# Mutating an antibody Fv against a DUF2116 family Zn-ribbon protein

A site rich in lysine, arginine and glutamate poses a chemical problem: its charged groups are well solvated, and a binder must compensate for the water it displaces from them. Here such residues lay among tyrosines and exposed backbone on a DUF2116 family Zn-ribbon domain-containing protein from Bacteroidota.

Target: MGDTRKCLECGSEIYGRVDKKFCSDQCRNTYNNRIHADSNAYIRKVNYLLRKNRRILEELLEHTEKDARRVHKSKLTDKGFSFDYYTNIYKTKSNKYYYFSYEYGFTKLDDDYFTVVKREDYLK

Starting Fv: VH: EVKLVESGGGLVQPGGSLKLSCATSGFNVNDALMYWVRQNSEKRLEWVAFIKPRSIETFYADIVKGRFTISRDNAKNTLYLQMSRLKSEDTAMYYCTRLVVDISNSDRAVDYDNDWGQGTLVTVSA VL: DIQMTQTTSSLSASLGDRVTISCRASQDIEINLNWYQQKPDGTVKLLIFYASNLQSGVPSRFSGSGSGTDYSLTISNLEQEDIATYFCQQDGIRPSTFGGGTKLEIL

Folding the sequences together gives this model.
């Protein structure tokens, strides 16, 4: 165990300094590239979901004359809206919460309805 | 107190032009969704045009598109409707309306402030 | 365009009555429905927004209900000042559209 060390990428035995983790520069580079790609993929996934949510809310308001509209939950879920991610929260004076993807936000109402809004002062 | 006063209506021949004004006070015309809505002799209401708050975006009913232009003058706190190539079907009472949508103070998620003027009559008669 | 239908164009009732005015949309408008009162002198005010939310300053004897395509305005304990024409309007899908109105008369 402590006497037999294996490369973190290929599993070959490694010799030399006790802090050596790879059998070659090629294995070290391959391992590090894979780990960074995983982290970057997660960041890109979250960014994609935030932009998608913003676009969904924007499109719902493009159908109306004003910066607020009520929609049934299916208008969000059918387009793949993610309720897990938002950029910030706005708390009203009556302690209701709006969840924003940038300048577009939503809040849940009773009976599977949502209010969708736009707040441009969020960008300041 | 919010006040909207329309003017500029009158009798005009088909093909003529008129410019309606809506003088406003008690609020900033740039901060509200502003509409022109008309009511014909059969009492049917229809929206004609609107302009979004803090924006140059304007929208028109299909039946007036290309003939009517909504605008506002923020310095005079006044909304306008320029009407051209008028038809007998344009005969109506024209109302200026204000809508402000507020999410900051509402237990109901959204509150409305809505006000209508008293209207100005446009008659298009051959 | 979404057609808004108020099948009753005129309605007569007595003081103190409970009246209900109906409004039907040609498709689901998801409670994006307003009610307006137009007095005989032509003045218009908003009574109800989002189908059931009472506008500030409107007496509590007014109420709204409905969902989907079917909506109603109810006036309980009818008073003389309620003589007016009542219009529904959808504003969920552009262009916004109005019903034809229901004229309420007191016997």
């Amino acid at each position: 165990m402590g006497d037999t060390r294996k490369c973190l990428e290929c599993g070959s035995e490694i010799y030399g300094r006790v802090d050596k983790k790879f059998c070659s520069d090629q294995c070290r580079n391959t391992y590090n590239n894979r780990i960074h790609a995983d982290s970057n993929a997660y960041i890109r996934k979250v960014n994609y979901l935030l932009r998608k949510n913003r676009r969904i809310l924007e499109e719902l308001l493009e159908h109306t004359e004003k910066d607020a509209r009520r929609v049934h939950k299916s208008k969000l879920t059918d387009k793949g809206f993610s309720f897990d991610y938002y950029t910030n929260i706005y708390k009203t004076k009556s302690n209701k919460y709006y969840y924003f993807s940038y300048e577009y936000g939503f809040t849940k109402l009773d009976d599977d309805y949502f209010t969708v809004v736009k707040r441009e002062d969020y960008l300041k | 107190e919010v006040k909207l006063v329309e003017s500029g209506g009158g009798l005009v021949q088909p093909g003529g032009s008129l410019k309606l004004s809506c003088a406003t006070s008690g609020f900033n015309v740039n901060d509200a969704l502003m509409y022109w809505v008309r009511q014909n002799s059969e009492k049917r209401l229809e929206w004609v045009a609107f302009i979004k708050p803090r924006s140059i975006e304007t929208f028109y009913a299909d039946i007036v598109k290309g003939r009517f232009t909504i605008s506002r003058d923020n310095a005079k706190n006044t909304l306008y409707l320029q009407m051209s190539r008028l038809k007998s079907e344009d005969t109506a009472m024209y109302y200026c309306t204000r809508l402000v949508v507020d999410i900051s103070n509402s237990d109901r998620a959204v509150d409305y402030d809505n006000d209508w003027g008293q209207g100005t009559l446009v008659t298009v008669s051959a | 365009d979404i057609q808004m239908t108020q099948t009753t164009s005129s309605l007569s009732a007595s003081l103190g009555d409970r009246v209900t005015i109906s409004c039907r949309a040609s498709q689901d408008i998801e409670i994006n429905l307003n009610w307006y009162q137009q007095k005989p002198d032509g003045t218009v005010k908003l009574l109800i927004f989002y189908a059931s939310n009472l506008q500030s300053g409107v007496p509590s004897r007014f109420s709204g209900s409905g969902s989907g395509t079917d909506y109603s305005l109810t006036i309980s304990n009818l008073e003389q000042e309620d003589i007016a024409t009542y219009f529904c309007q959808q504003d969920g899908i552009r262009p916004s559209t109005f019903g034809g109105g229901t004229k309420l008369e007191i016997l």

All structures were computed, and each effect came from comparing predicted interfaces, not from measurement. Every step began from the incumbent, the best design so far, and was judged against it. Binder residues are marked heavy or light, and unmarked residues belong to the target. Numbering is sequential along each chain rather than by an antibody scheme.

## Step 1: heavy S104R/light I31G

Heavy S104R/light I31G improved predicted binding. In CDR-H3, heavy R104 kept the serine's main-chain hydrogen bond with the K93 backbone and added packing against Y90. In CDR-L1, glycine gave up the isoleucine's contacts with R70 and Y113, while the backbone of light Y50 gained a hydrogen bond to R70. Either the longer reach to Y90 or the extra room around R70 may have helped. Both mutations were carried forward.

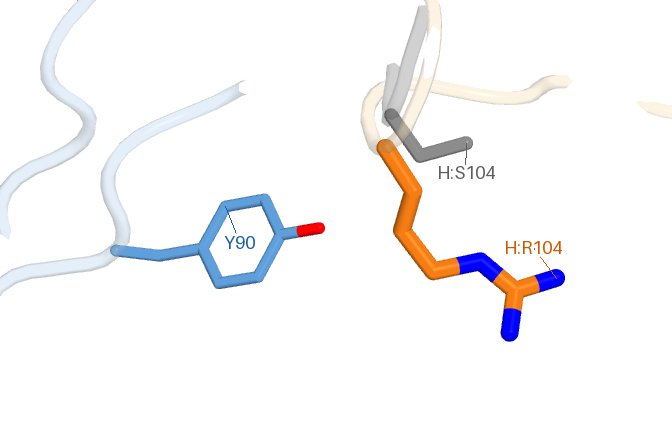
Heavy S104R beside target Y90, with the old side chain in gray, the new one in orange and the target in blue. Here and below, any dashes link polar atoms that lie close in one sampled model; the text goes by what most predictions agree on, which may be fewer bonds.

## Step 2: heavy Y112E

Against the incumbent, heavy Y112E won on predicted binding. The CDR-H3 tyrosine had rested against K66 and hydrogen-bonded to it; glutamate kept the packing and formed a salt bridge. A flexible polar side chain plausibly suited the lysine better than a bulky phenol. The mutation was retained.

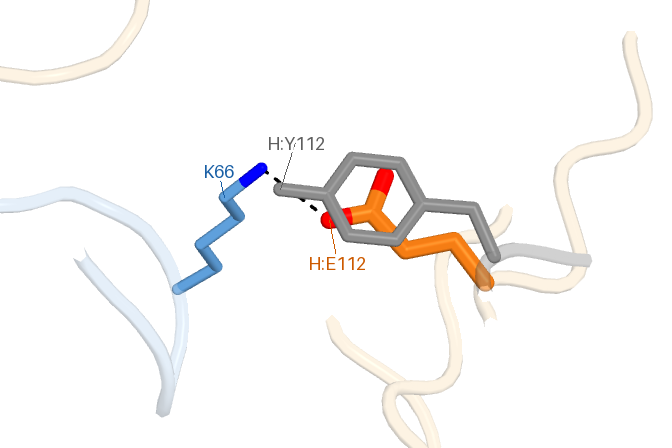
Heavy Y112E beside target K66.

## Step 3: heavy S106N/light N53D

Heavy S106N/light N53D was about neutral for modelled binding. The CDR-H3 asparagine lost the serine's backbone hydrogen bond to S94 and only grazed T92 and S94. In CDR-L2, light D53 remained peripheral to R70, forming no salt bridge despite its charge. The incumbent stood.

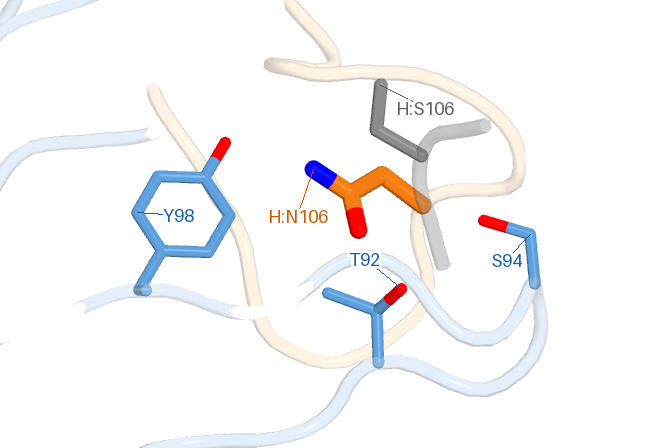
Heavy S106N with target T92, S94 and Y98.

## Step 4: heavy S106G

When introduced into the incumbent, heavy S106G had little effect on predicted binding. Glycine preserved the hydrogen bond to S94, which came from the binder's backbone, so the serine hydroxyl appeared dispensable. The mutation was not kept.

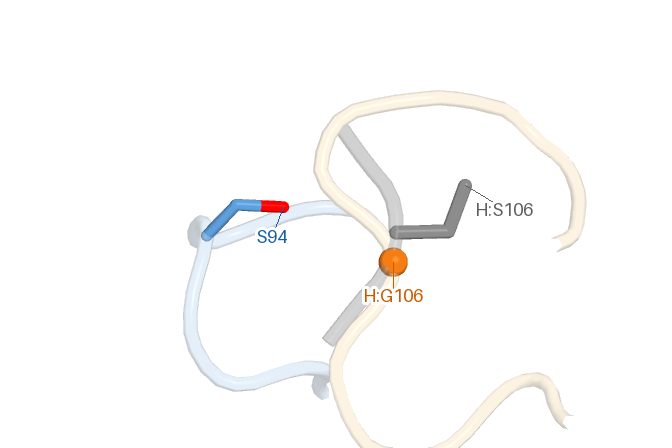
Heavy S106G beside target S94.

## Step 5: light E30Y/light R94S

For light E30Y/light R94S, the predicted consequence was far worse binding. Light E30, in CDR-L1, had formed salt bridges with R69 and K75, hydrogen-bonded to the H72 backbone and lain against V71, K75 and Y113. Tyrosine offered only packing with H72 and K75.

In CDR-L3, light S94 kept the main-chain pairing with H63 but lost the arginine's hydrogen bond to the E62 backbone and its contacts with T64 and E65. Heavy R104 also lost its bond with K93. Stripping polar contacts from both light-chain loops probably caused the large loss, and the pair was discarded.

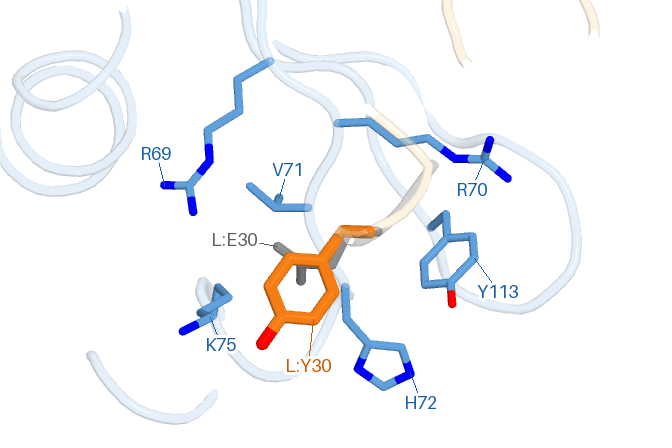
Light E30Y with target R69, R70, V71, H72, K75 and Y113.

## Step 6: heavy R108H/A109G

Heavy R108H/A109G improved computed binding. Histidine, like arginine before it, made only glancing contact from CDR-H3, although it may have eased charge repulsion near K96. Heavy G109 kept the backbone hydrogen bond to Y98 and added another to S94. Heavy V110 left A68 and took over the alanine's contact with T115. This step could not apportion the gain, and both mutations entered the incumbent.

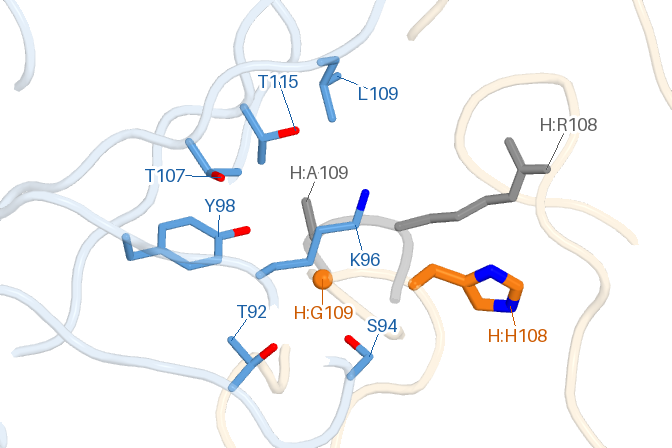
Heavy R108H/A109G with target T92, S94, K96, Y98, T107, L109 and T115.

## Step 7: light Y50E

Light Y50E roughly tied with the incumbent on predicted binding. The CDR-L2 glutamate stayed against R70 without forming a salt bridge, and the hydrogen bonds to A68 and R70 disappeared. Among shifts elsewhere, new bonds from heavy D107 to S94 and from the light E30 backbone to R70 may have compensated. Tyrosine was retained.

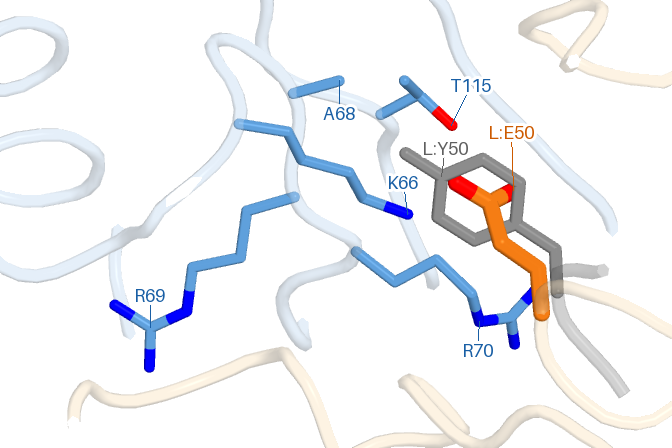
Light Y50E with target K66, A68, R69, R70 and T115.

## Step 8: heavy R104M/D107N

Heavy R104M/D107N was essentially binding-neutral in the model. Methionine preserved the Y90 contact and the backbone pairing with K93 and also reached R119, whereas asparagine forfeited the aspartate's salt bridge with K93. These CDR-H3 changes may have been small or may have offset each other. Neither was adopted.

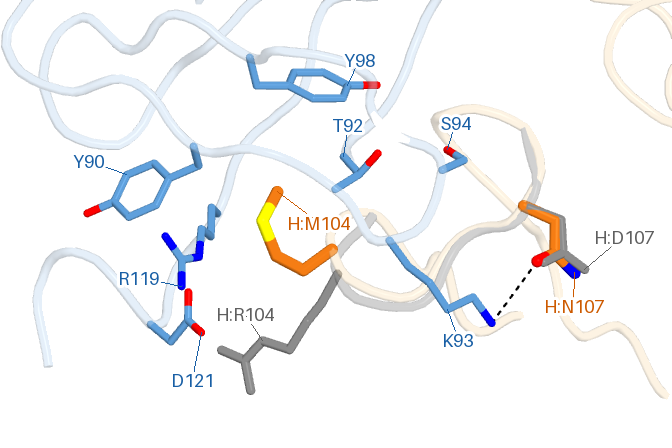
Heavy R104M/D107N with target Y90, T92, K93, S94, Y98, R119 and D121.

## Step 9: light N32L

When placed in CDR-L1, light N32L severely impaired predicted binding. Leucine lay against R69 and R70 but could not replace the asparagine's hydrogen bond to the R70 backbone. Nearby light E30 also lost its hold on V71, H72 and Y113. The amide therefore seemed both to satisfy the target's backbone and to position the loop, and it was kept.

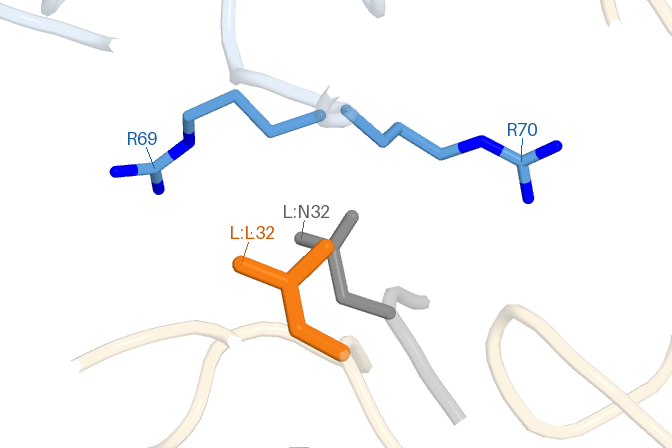
Light N32L with target R69 and R70.

## Step 10: heavy D107K/G109A

With heavy D107K/G109A, predicted binding held about level. Lysine abolished the salt bridge with K93 and merely brushed S94, while alanine kept the backbone hydrogen bond to Y98 but not that to S94. Neither lost interaction appeared essential. The incumbent was unchanged.

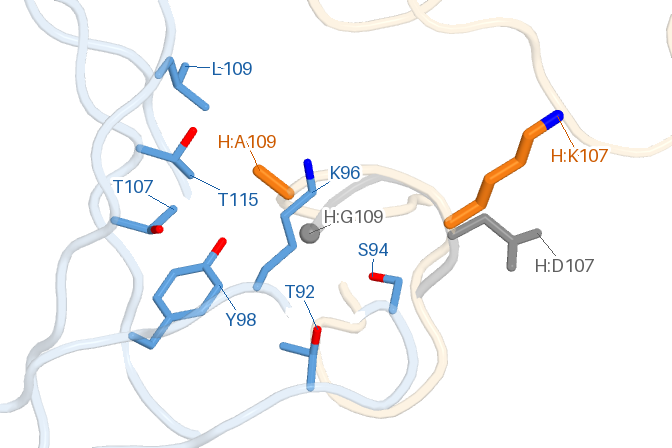
Heavy D107K/G109A with target T92, S94, K96, Y98, T107, L109 and T115.

## Step 11: heavy P53G

Heavy P53G had no appreciable effect on computed binding. The CDR-H2 proline had made no persistent target contact, and glycine only skirted E120, consistent with a position at the margin of the interface. The mutation was set aside.

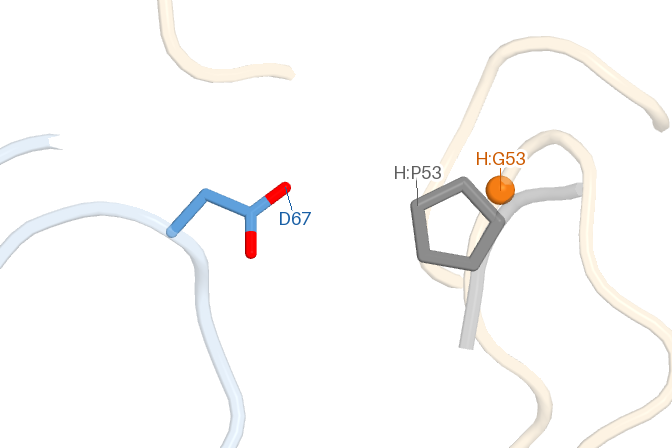
Heavy P53G with target D67.

## Step 12: light E30Y

Against the incumbent, light E30Y alone lost on predicted binding. Tyrosine contacted K75 and Y113, but the salt bridges with R69 and K75 and the bond to the H72 backbone were again absent. Aromatic packing was apparently a poor substitute for a carboxylate in this basic patch, and glutamate stayed. The larger loss in step 5 suggested an added cost from light R94S, though the incumbent had since changed.

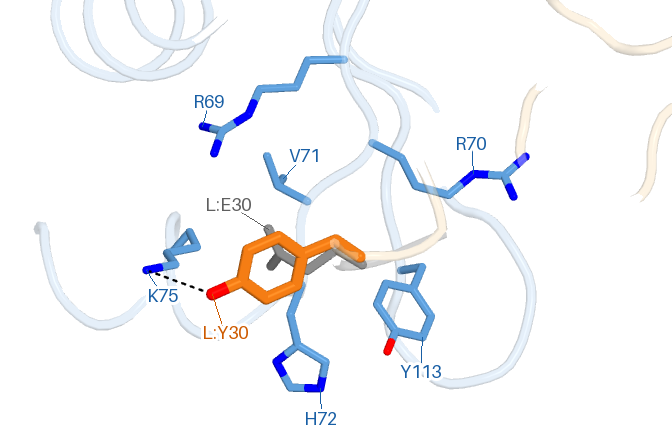
Light E30Y with target R69, R70, V71, H72, K75 and Y113.

## Step 13: heavy G109A

The reversion heavy G109A was close to neutral for predicted binding. As in step 10, the backbone bond to S94 vanished and that to Y98 survived. This pointed toward heavy R108H as a source of the gain in step 6, although its sparse contacts did not explain why. Glycine remained in place.

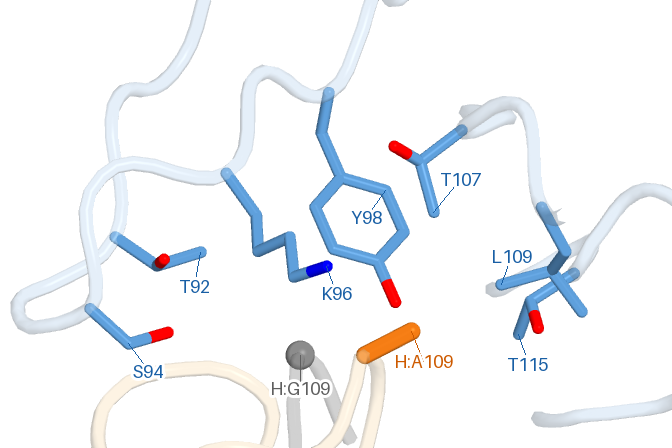
Heavy G109A with target T92, S94, K96, Y98, T107, L109 and T115.

## Step 14: light Y50I/S96H

When introduced together, light Y50I/S96H impaired modelled binding. Isoleucine still touched R70 but lacked the hydrogen bonds to A68 and R70. In CDR-L3, light S96 had engaged E65 through both backbone and hydroxyl; histidine bonded to the T64 backbone instead. E65 lost contact with heavy Y35 and met heavy K52 and heavy F59, forming a salt bridge with the lysine.

Because light Y50 had tolerated replacement in step 7, disruption around E65 was a plausible cause, but neither mutation was tested alone. Both were rejected.

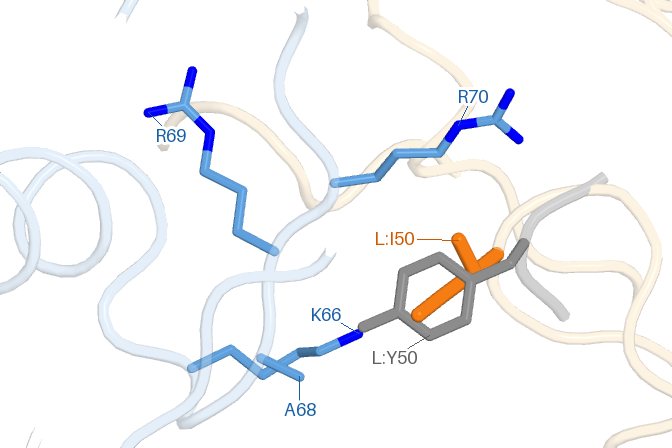
Light Y50I with target K66, A68, R69 and R70.

## Step 15: heavy N105G

In the case of heavy N105G, computed binding stayed about the same. This CDR-H3 position lost its backbone hydrogen bond to K93, while the backbone of heavy R104 gained a bond to Y90, perhaps an even exchange. Asparagine was retained.

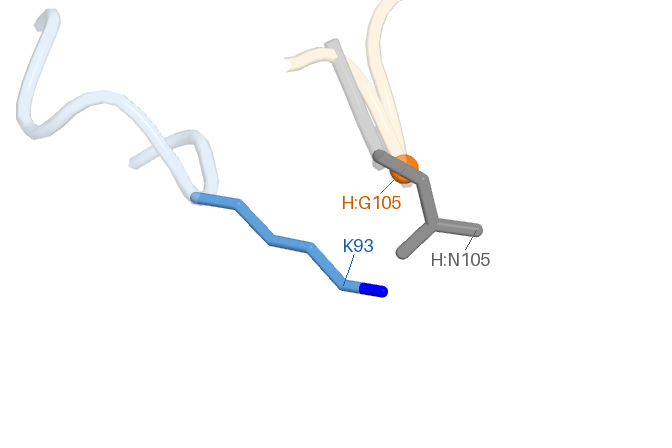
Heavy N105G beside target K93.

## Step 16: heavy Y35F

Heavy Y35F left predicted binding largely unchanged. Removing the CDR-H1 hydroxyl eliminated a hydrogen bond to E65, but the ring still lay against that glutamate. The bond seemed expendable, possibly because light S96 also served as a polar partner. The incumbent stood.

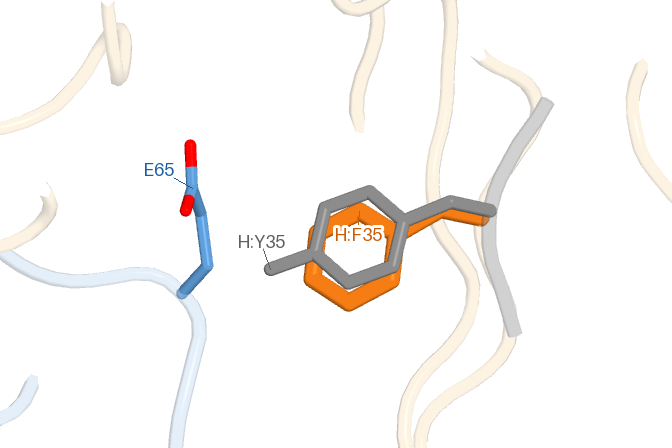
Heavy Y35F beside target E65.

## Step 17: heavy E112Q

Heavy E112Q approximately matched the incumbent on predicted binding. Glutamine replaced the salt bridge to K66 with a hydrogen bond. The gain in step 2 thus probably owed more to side-chain size and flexibility than to negative charge. Glutamate was kept.

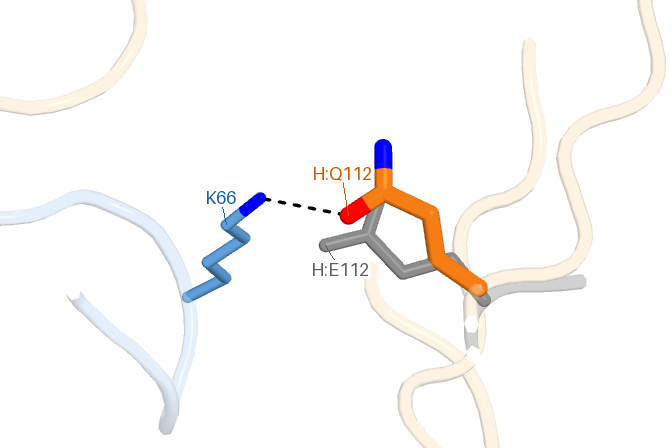
Heavy E112Q beside target K66.

## The resulting design and the target's preferences

The best design carried heavy S104R/R108H/A109G/Y112E and light I31G. Its predicted binding was far better than that of the starting Fv, and its interface was modelled with confidence.

Final Fv: VH: EVKLVESGGGLVQPGGSLKLSCATSGFNVNDALMYWVRQNSEKRLEWVAFIKPRSIETFYADIVKGRFTISRDNAKNTLYLQMSRLKSEDTAMYYCTRLVVDIRNSDHGVDEDNDWGQGTLVTVSA VL: DIQMTQTTSSLSASLGDRVTISCRASQDIEGNLNWYQQKPDGTVKLLIFYASNLQSGVPSRFSGSGSGTDYSLTISNLEQEDIATYFCQQDGIRPSTFGGGTKLEIL

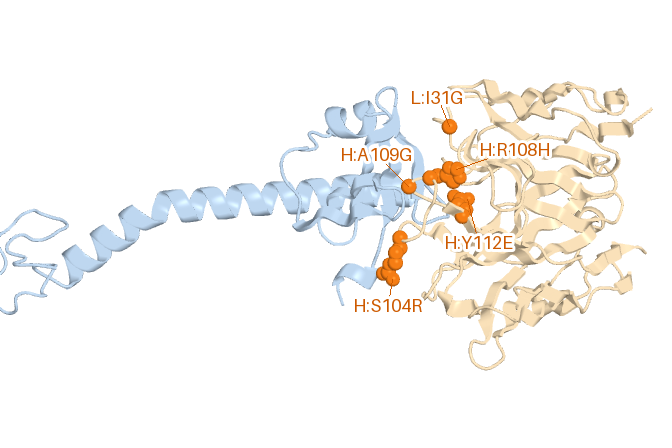
The final complex, with the target in pale blue, the binder in pale orange and side chains that differ from the start as orange spheres.

On the light chain, the predictions favored an acid at light 30 for R69 and K75, and a small amide at light 32 for the R70 backbone. Less directly, they supported arginine at light 94 and serine at light 96 along the stretch from E62 to E65.

On the heavy chain, they favored glutamate or glutamine at heavy 112 facing K66, which also formed a salt bridge with light D91. Tyrosine or phenylalanine served at heavy 35 against E65. Paired mutations were compatible with a long side chain at heavy 104 against Y90, histidine at heavy 108 and glycine at light 31, while heavy 109 accepted glycine or alanine. Heavy I103 covered Y90, Y98 and V117 but was never varied.

Individual polar contacts from CDR-H3 to K93 and S94 appeared exchangeable, and acids placed near R70 brought no evident gain. Above all, the predictions disfavored trading the light chain's hydrogen bonds and salt bridges at light 30 and light 32 for aromatic or aliphatic bulk.